# Nanobody substitutions against the inaD-like protein

Target, an inaD-like protein sequence from Laurasiatheria: MGPRTVEIIREPSDALGISIAGGKGSPLGDIPIFIAMIQASGVAARTQKLKVGDRIVSINGQPLDGLSHADVVNLLKNAYGRIILQVP

Starting binder, a 118-residue nanobody: QVQLQESGGGLVQPGGSLRLSCIASGRTSNVFLIGWFRQVPGKERTFVSGIILANDGTYYVNSVKGRFTISRDRAKNTVYLQMNSLKPEDTAVYYCAAFDAFTQPLYWGQGTQVTVSS

Modelled complex:
């Protein structure tokens, strides 16, 4: 369970296939950003390096601490090509 | 789809302890997190503690860290909140809540009153 860097390659036609919980404005309040679901058909699942419950601390070097739920959803929605996730 | 039943509230002196229980029933297979929120009259419900069911990861609001411990019994489908070193400011109605990852609303119990008073 040590810290990890997870690389995802996402082409324009690919679905990333993760949903998140947490962040400001979320139903859970201001808890950290966690992976809430991984869709088997998405490119995130194909890495086999992510699990439901993993905390994400950065996306392509962008720290997530202090960001709203909506901000992080938009970061993931708009991320293509080489996507680097930091998972503690 | 998820039903939650809290118990364990009561009246306790400052410095005392209580253990809250939350029994979850119904369709729990997609529940990402079960946790506790609390509400003081006239205020919104605020997060207290939660446990992620996939990995048993636990989270606490800063004001309760070191005093409250969340845990669960998988066989009984029950989540516990052990509340130690209770303070008057912990007085509130405590609600168990479940977050379903597919539907993404919170399911709520009916609440249990915790009163910390001399």
């Amino acid at each position: 369970m040590g810290p990890r860097t997870v690389e995802i390659i996402r082409e324009p036609s690919d679905a990333l296939g993760i949903s998140i919980a947490g962040g400001k404005g979320s139903p859970l309040g201001d808890i950290p950003i966690f992976i809430a679901m991984i869709q088997a058909s998405g490119v995130a699942a194909r890495t086999q390096k992510l699990k439901v419950g993993d905390r994400i601390v950065s996306i392509n070097g962008q720290p997530l601490d202090g960001l709203s739920h909506a901000d992080v959803v938009n970061l993931l929605k708009n991320a293509y090509g080489r996507i680097i996730l930091q998972v503690p | 789809q998820v039903q939650l039943q809290e118990s364990g509230g009561g009246l306790v002196q400052p410095g005392g302890s209580l253990r809250l229980s939350c029994i979850a029933s119904g369709r729990t297979s997609n529940v990402f997190l079960i946790g506790w929120f609390r509400q003081v009259p006239g205020k919104e419900r605020t997060f207290v503690s939660g446990i992620i069911l996939a990995n048993d990861g636990t989270y606490y609001v800063n004001s309760v860290k070191g005093r409250f411990t969340i845990s669960r019994d998988r066989a009984k489908n029950t989540v516990y909140l052990q509340m130690n070193s209770l303070k008057p400011e912990d007085t509130a109605v405590y609600y168990c809540a479940a977050f379903d990852a597919f539907t993404q609303p919170l399911y709520w119990g009916q609440g249990t009153q915790v009163t910390v008073s001399s």

Residues are numbered sequentially along each chain, without an antibody numbering scheme. All structures and binding effects here are computed predictions, and none has been measured.

The site is largely hydrophobic. The target's strands contribute A21, F34, A36 and M37, and its loops contribute P27, L28, I31, P32, V52 and G53. The nanobody meets this surface with all three CDR loops and two framework residues, F37 and F47. Each step starts from the best design so far and is compared with it.

## Step 1: N55L

Binder N55, in CDR2, hydrogen-bonds to the backbone of target G53. Does N55L give better predicted affinity?

Result: No, far poorer. The model cannot place this variant reliably. Leucine is close to asparagine in size but has no amide, so the missing hydrogen bond is a likely cause.

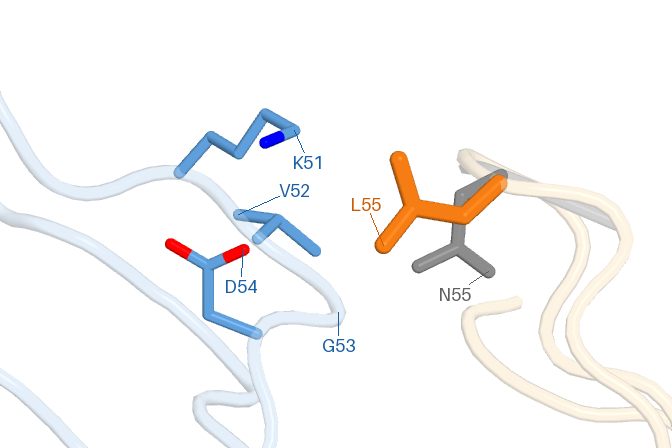
N55L near target V52, G53 and D54, with the old side chain gray, the new one orange and target residues blue. These views use one predicted model apiece and draw its polar contacts as dashes; the description keeps to bonds found in a majority of the models.

## Step 2: L106N

Binder L106, in CDR3, rests against target P27. How does L106N compare in predicted affinity?

Result: It falls short, and its position on the target is uncertain. A polar amide is probably a poor partner for the nonpolar proline ring.

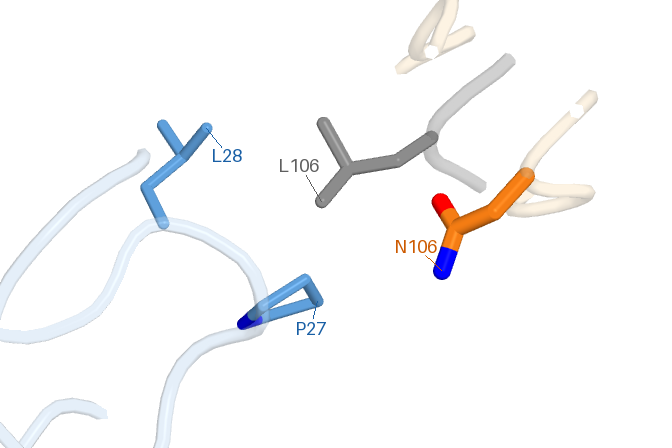
L106N near target P27 and L28.

## Step 3: I52L

Binder I52, in CDR2, lies against the ring of target F34. Is I52L good or bad for predicted binding?

Result: Bad. No dependable binding arrangement emerges. The two side chains are equally large and similarly hydrophobic, which suggests that the location of the branch matters here.

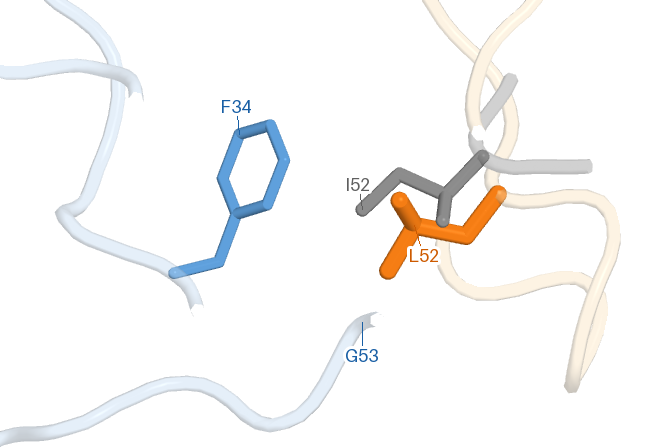
I52L near target F34 and G53.

## Step 4: F102N/L106F

In the binder's CDR3, F102 contacts target M37 and L106 contacts target P27. Does F102N/L106F improve predicted binding?

Result: No, it makes binding much worse, and the modelled complex is unreliable. Asparagine may offer M37 too little nonpolar surface, or phenylalanine may crowd P27. This pair cannot separate the two effects.

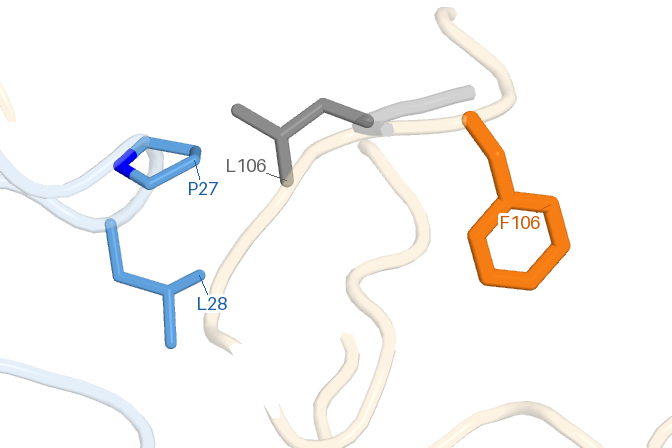
L106F near target P27 and L28, with the variant overlaid on the earlier design's pose.

## Step 5: Q104V

Binder Q104, in CDR3, only grazes target S19 and P27. What is the verdict on Q104V?

Result: Strongly detrimental in the prediction, with no trustworthy placement. Such light contacts do not explain the loss. Valine, which branches next to the backbone, may alter the loop's shape.

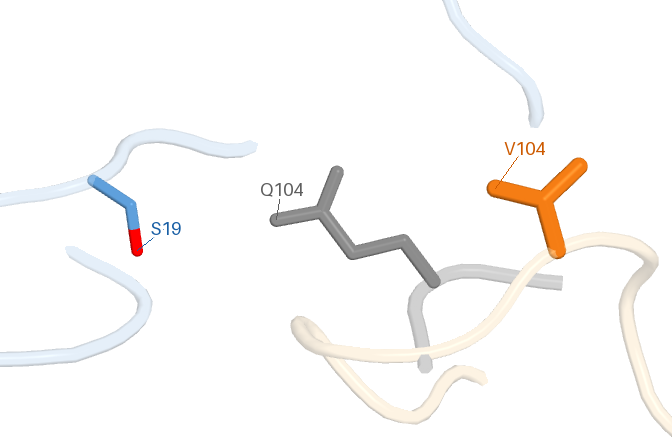
Q104V near target S19, with the variant overlaid on the earlier design's pose.

## Step 6: F99L

Binder F99, in CDR3, sits against target A21 and L28. Does F99L give better predicted affinity?

Result: Yes, better, and F99L is carried forward. L99 keeps the contact with target L28 and trades A21 for P27, while binder A101 loses its contact with target A36. The smaller, more flexible hydrophobic side chain may fit the P27–L28 loop better than a rigid ring does.

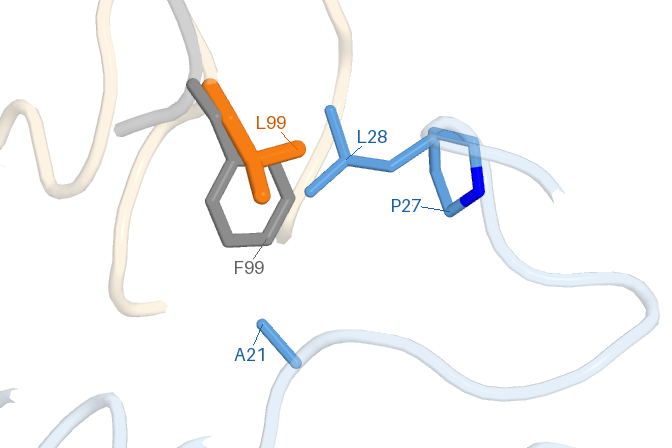
F99L near target A21, P27 and L28.

## Step 7: L106I

Binder L106 still contacts target P27. How does the L106I variant compare with the best design so far?

Result: Its predicted affinity falls far short, and the model finds no convincing way to seat it. Both asparagine and isoleucine do worse here, so the position seems to need leucine's shape as well as its nonpolar character.

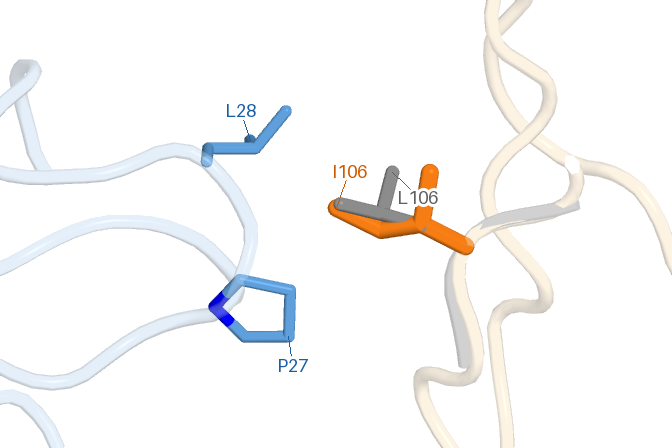
L106I near target P27 and L28.

## Step 8: N30G/F102R

Binder N30, in CDR1, has no lasting contact with the target, while binder F102 touches target M37. Is N30G/F102R good or bad for predicted binding?

Result: Good, and both substitutions are kept. G30 also makes no stable contact, and R102 retains the contact with M37. Arginine's long hydrocarbon stem can lie along methionine, a reach that the asparagine in step 4 lacks. Glycine may also relax CDR1, so neither substitution can take the credit alone.

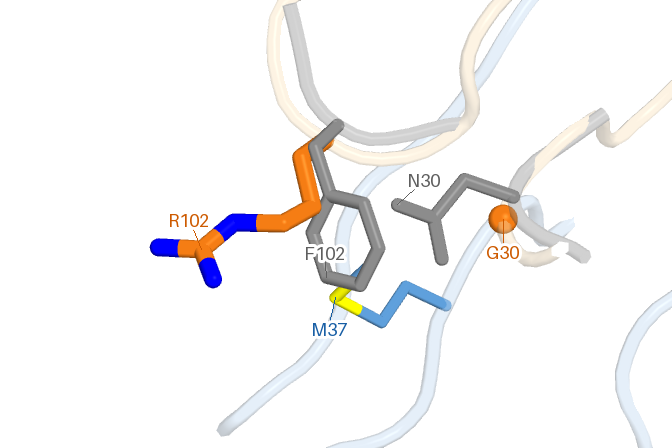
N30G/F102R, shown with target M37.

## Step 9: Y59F

Binder Y59, in CDR2, now lies against target I31 and P32. Does Y59F improve predicted binding?

Result: No, it makes binding worse. F59 keeps target I31 but exchanges P32 for F34. Only a hydroxyl is removed, and although no hydrogen bond to the target is seen for it, it may help orient the ring toward P32.

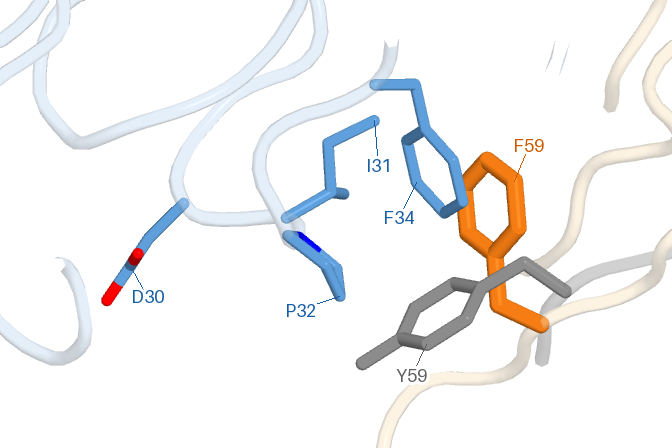
Y59F near target D30, I31, P32 and F34.

## Step 10: P105K

Binder P105, in CDR3, makes no consistent contact with the target. What is the verdict on P105K?

Result: Beneficial in the prediction, so K105 joins the best design so far. The lysine forms no persistent contact either, but binder A101 regains its contact with target A36. Removing proline's backbone constraint may let CDR3 settle more closely onto the target.

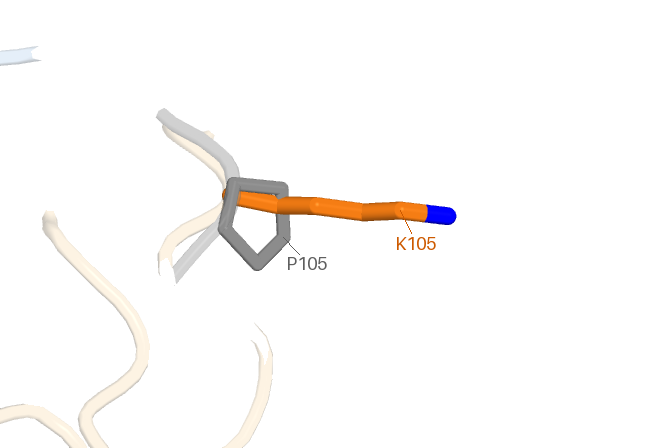
P105K, with no target residue close enough to be drawn.

## Step 11: Y59E/L106N

At this point, binder Y59 contacts target P32 and binder L106 contacts target P27. Does Y59E/L106N give better predicted affinity?

Result: No, far poorer, and the binding geometry is left in doubt. Both prolines lose a partner with a broad nonpolar surface. L106N is already unfavorable alone in step 2, so the share due to Y59E is unknown.

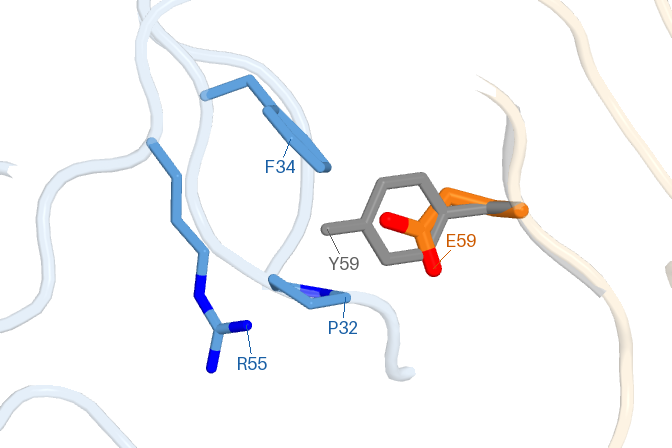
Y59E near target P32, F34 and R55, with the variant overlaid on the earlier design's pose.

## Step 12: A101G

Binder A101, in CDR3, nestles against target A36 and M37. How does A101G compare in predicted affinity?

Result: It falls short. G101 only brushes target S19, A36 and M37. The alanine methyl probably fills a small space against the strand, and glycine may also make the loop too mobile.

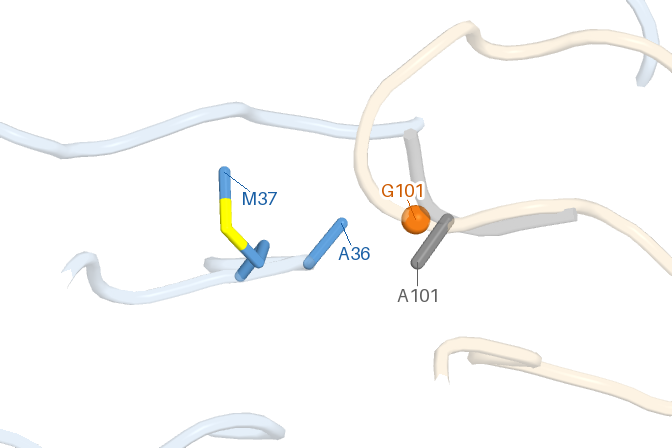
A101G near target A36 and M37.

## Step 13: V31T

Binder V31, in CDR1, has no regular partner on the target. Is V31T good or bad for predicted binding?

Result: Neither, and V31 stays. T31 likewise forms no stable contact. Exchanging a methyl for a hydroxyl preserves the shape and probably matters little outside the contact surface.

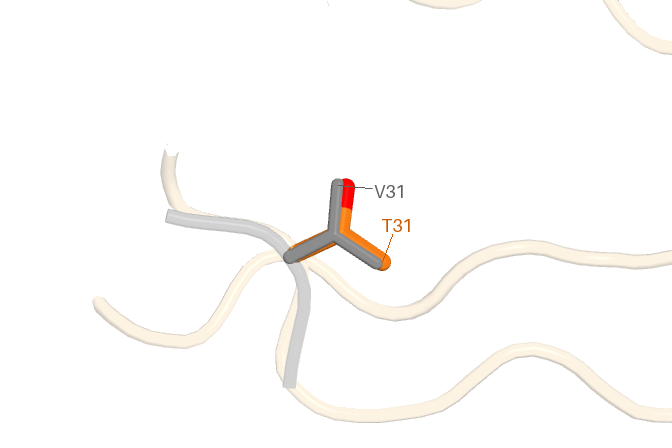
V31T, with no target residue close enough to be drawn.

## Step 14: I52M/N55R

Binder I52 touches target F34, and binder N55 hydrogen-bonds to the backbone of target G53. Does I52M/N55R improve predicted binding?

Result: No, it makes binding much worse, with no reliable model of the complex. Methionine lacks isoleucine's branch, and arginine may be too long to reproduce asparagine's hydrogen bond. Either or both could be responsible.

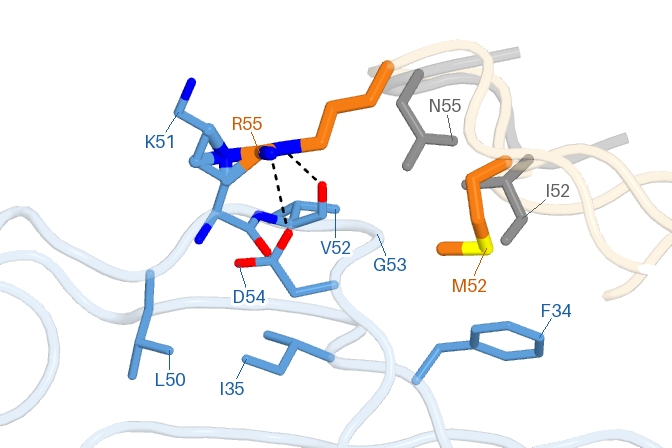
I52M/N55R near target F34, I35 and the stretch from L50 to D54.

## Step 15: N55V

Binder N55 still makes its hydrogen bond to target G53. What is the verdict on N55V?

Result: Strongly detrimental in the prediction. V55 makes only glancing contact with target V52, and the hydrogen bond is gone. Together with the leucine and arginine variants, this suggests a need for a short polar side chain that meets the backbone at the proper distance.

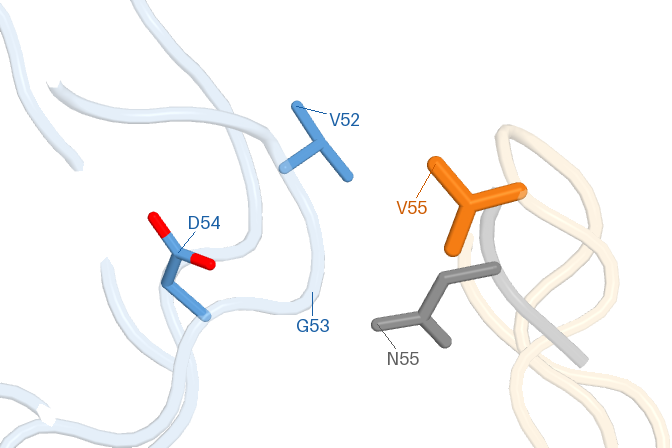
N55V near target V52, G53 and D54.

## Step 16: L33A

Binder L33, in CDR1, presses against target L28. Does L33A give better predicted affinity?

Result: No, far poorer. A33 scarcely reaches L28. Binder F47 also loses a contact it has gained with L28, and binder A101 loses target A36. Shortening the leucine probably opens a gap in the hydrophobic cluster around L28 and shifts the nanobody as a whole.

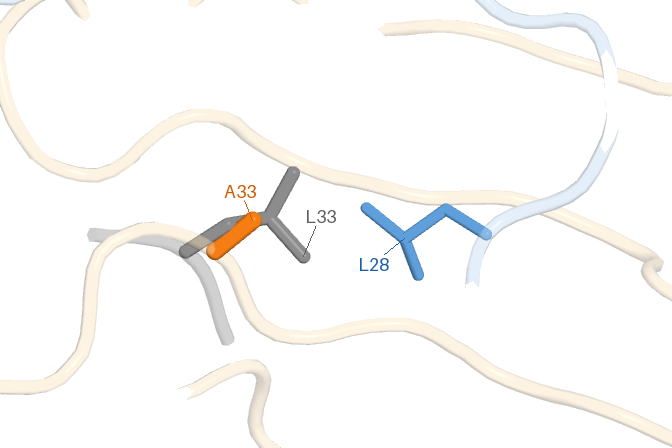
L33A near target L28.

## The overall best design

The best design carries N30G/F99L/F102R/P105K. It is predicted to bind far better than the starting nanobody, and its interface is modelled with confidence.

Final sequence: QVQLQESGGGLVQPGGSLRLSCIASGRTSGVFLIGWFRQVPGKERTFVSGIILANDGTYYVNSVKGRFTISRDRAKNTVYLQMNSLKPEDTAVYYCAALDARTQKLYWGQGTQVTVSS

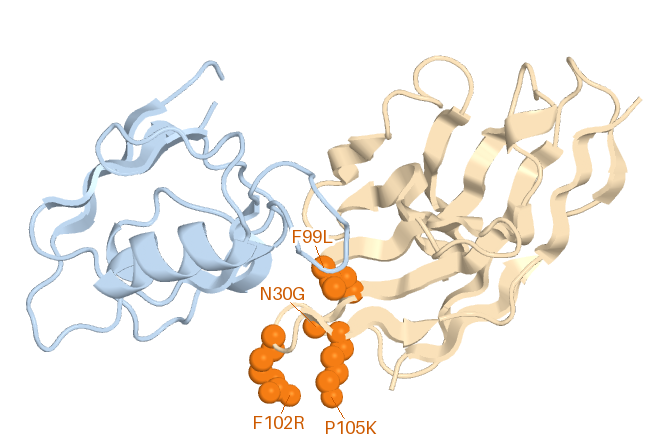
The whole final complex, with the target pale blue, the binder pale orange and the side chains that differ from the start as orange spheres.

## What this target wants from a binder

The predictions favor a close hydrophobic fit around the target's P27–L28 loop. Binder L33, F37, F47 and L99 surround L28, while L99 and L106 cover P27. Leucine is preferred over alanine at binder position 33, over phenylalanine at 99, and over isoleucine or asparagine at 106.

On the neighboring surface, binder F32 spans target A21, F34, A36 and V52, and binder A54 also touches V52, although neither binder position is varied. The predictions favor isoleucine at binder position 52 against target F34, tyrosine at 59 against target P32, and asparagine at 55 for the hydrogen bond to target G53.

Along CDR3, they favor alanine's methyl at 101 against target A36 and M37, and glutamine over valine at 104, which finally contacts target A21. Position 102 accepts a long side chain against M37, with arginine favored in combination with G30. Lysine is preferred to proline at 105, probably through loop shape.

The predictions argue against removing the amide of binder N55, trimming L33 or A101, and assuming that similar side chains are interchangeable: I52L, Y59F and L106I all lower the computed affinity.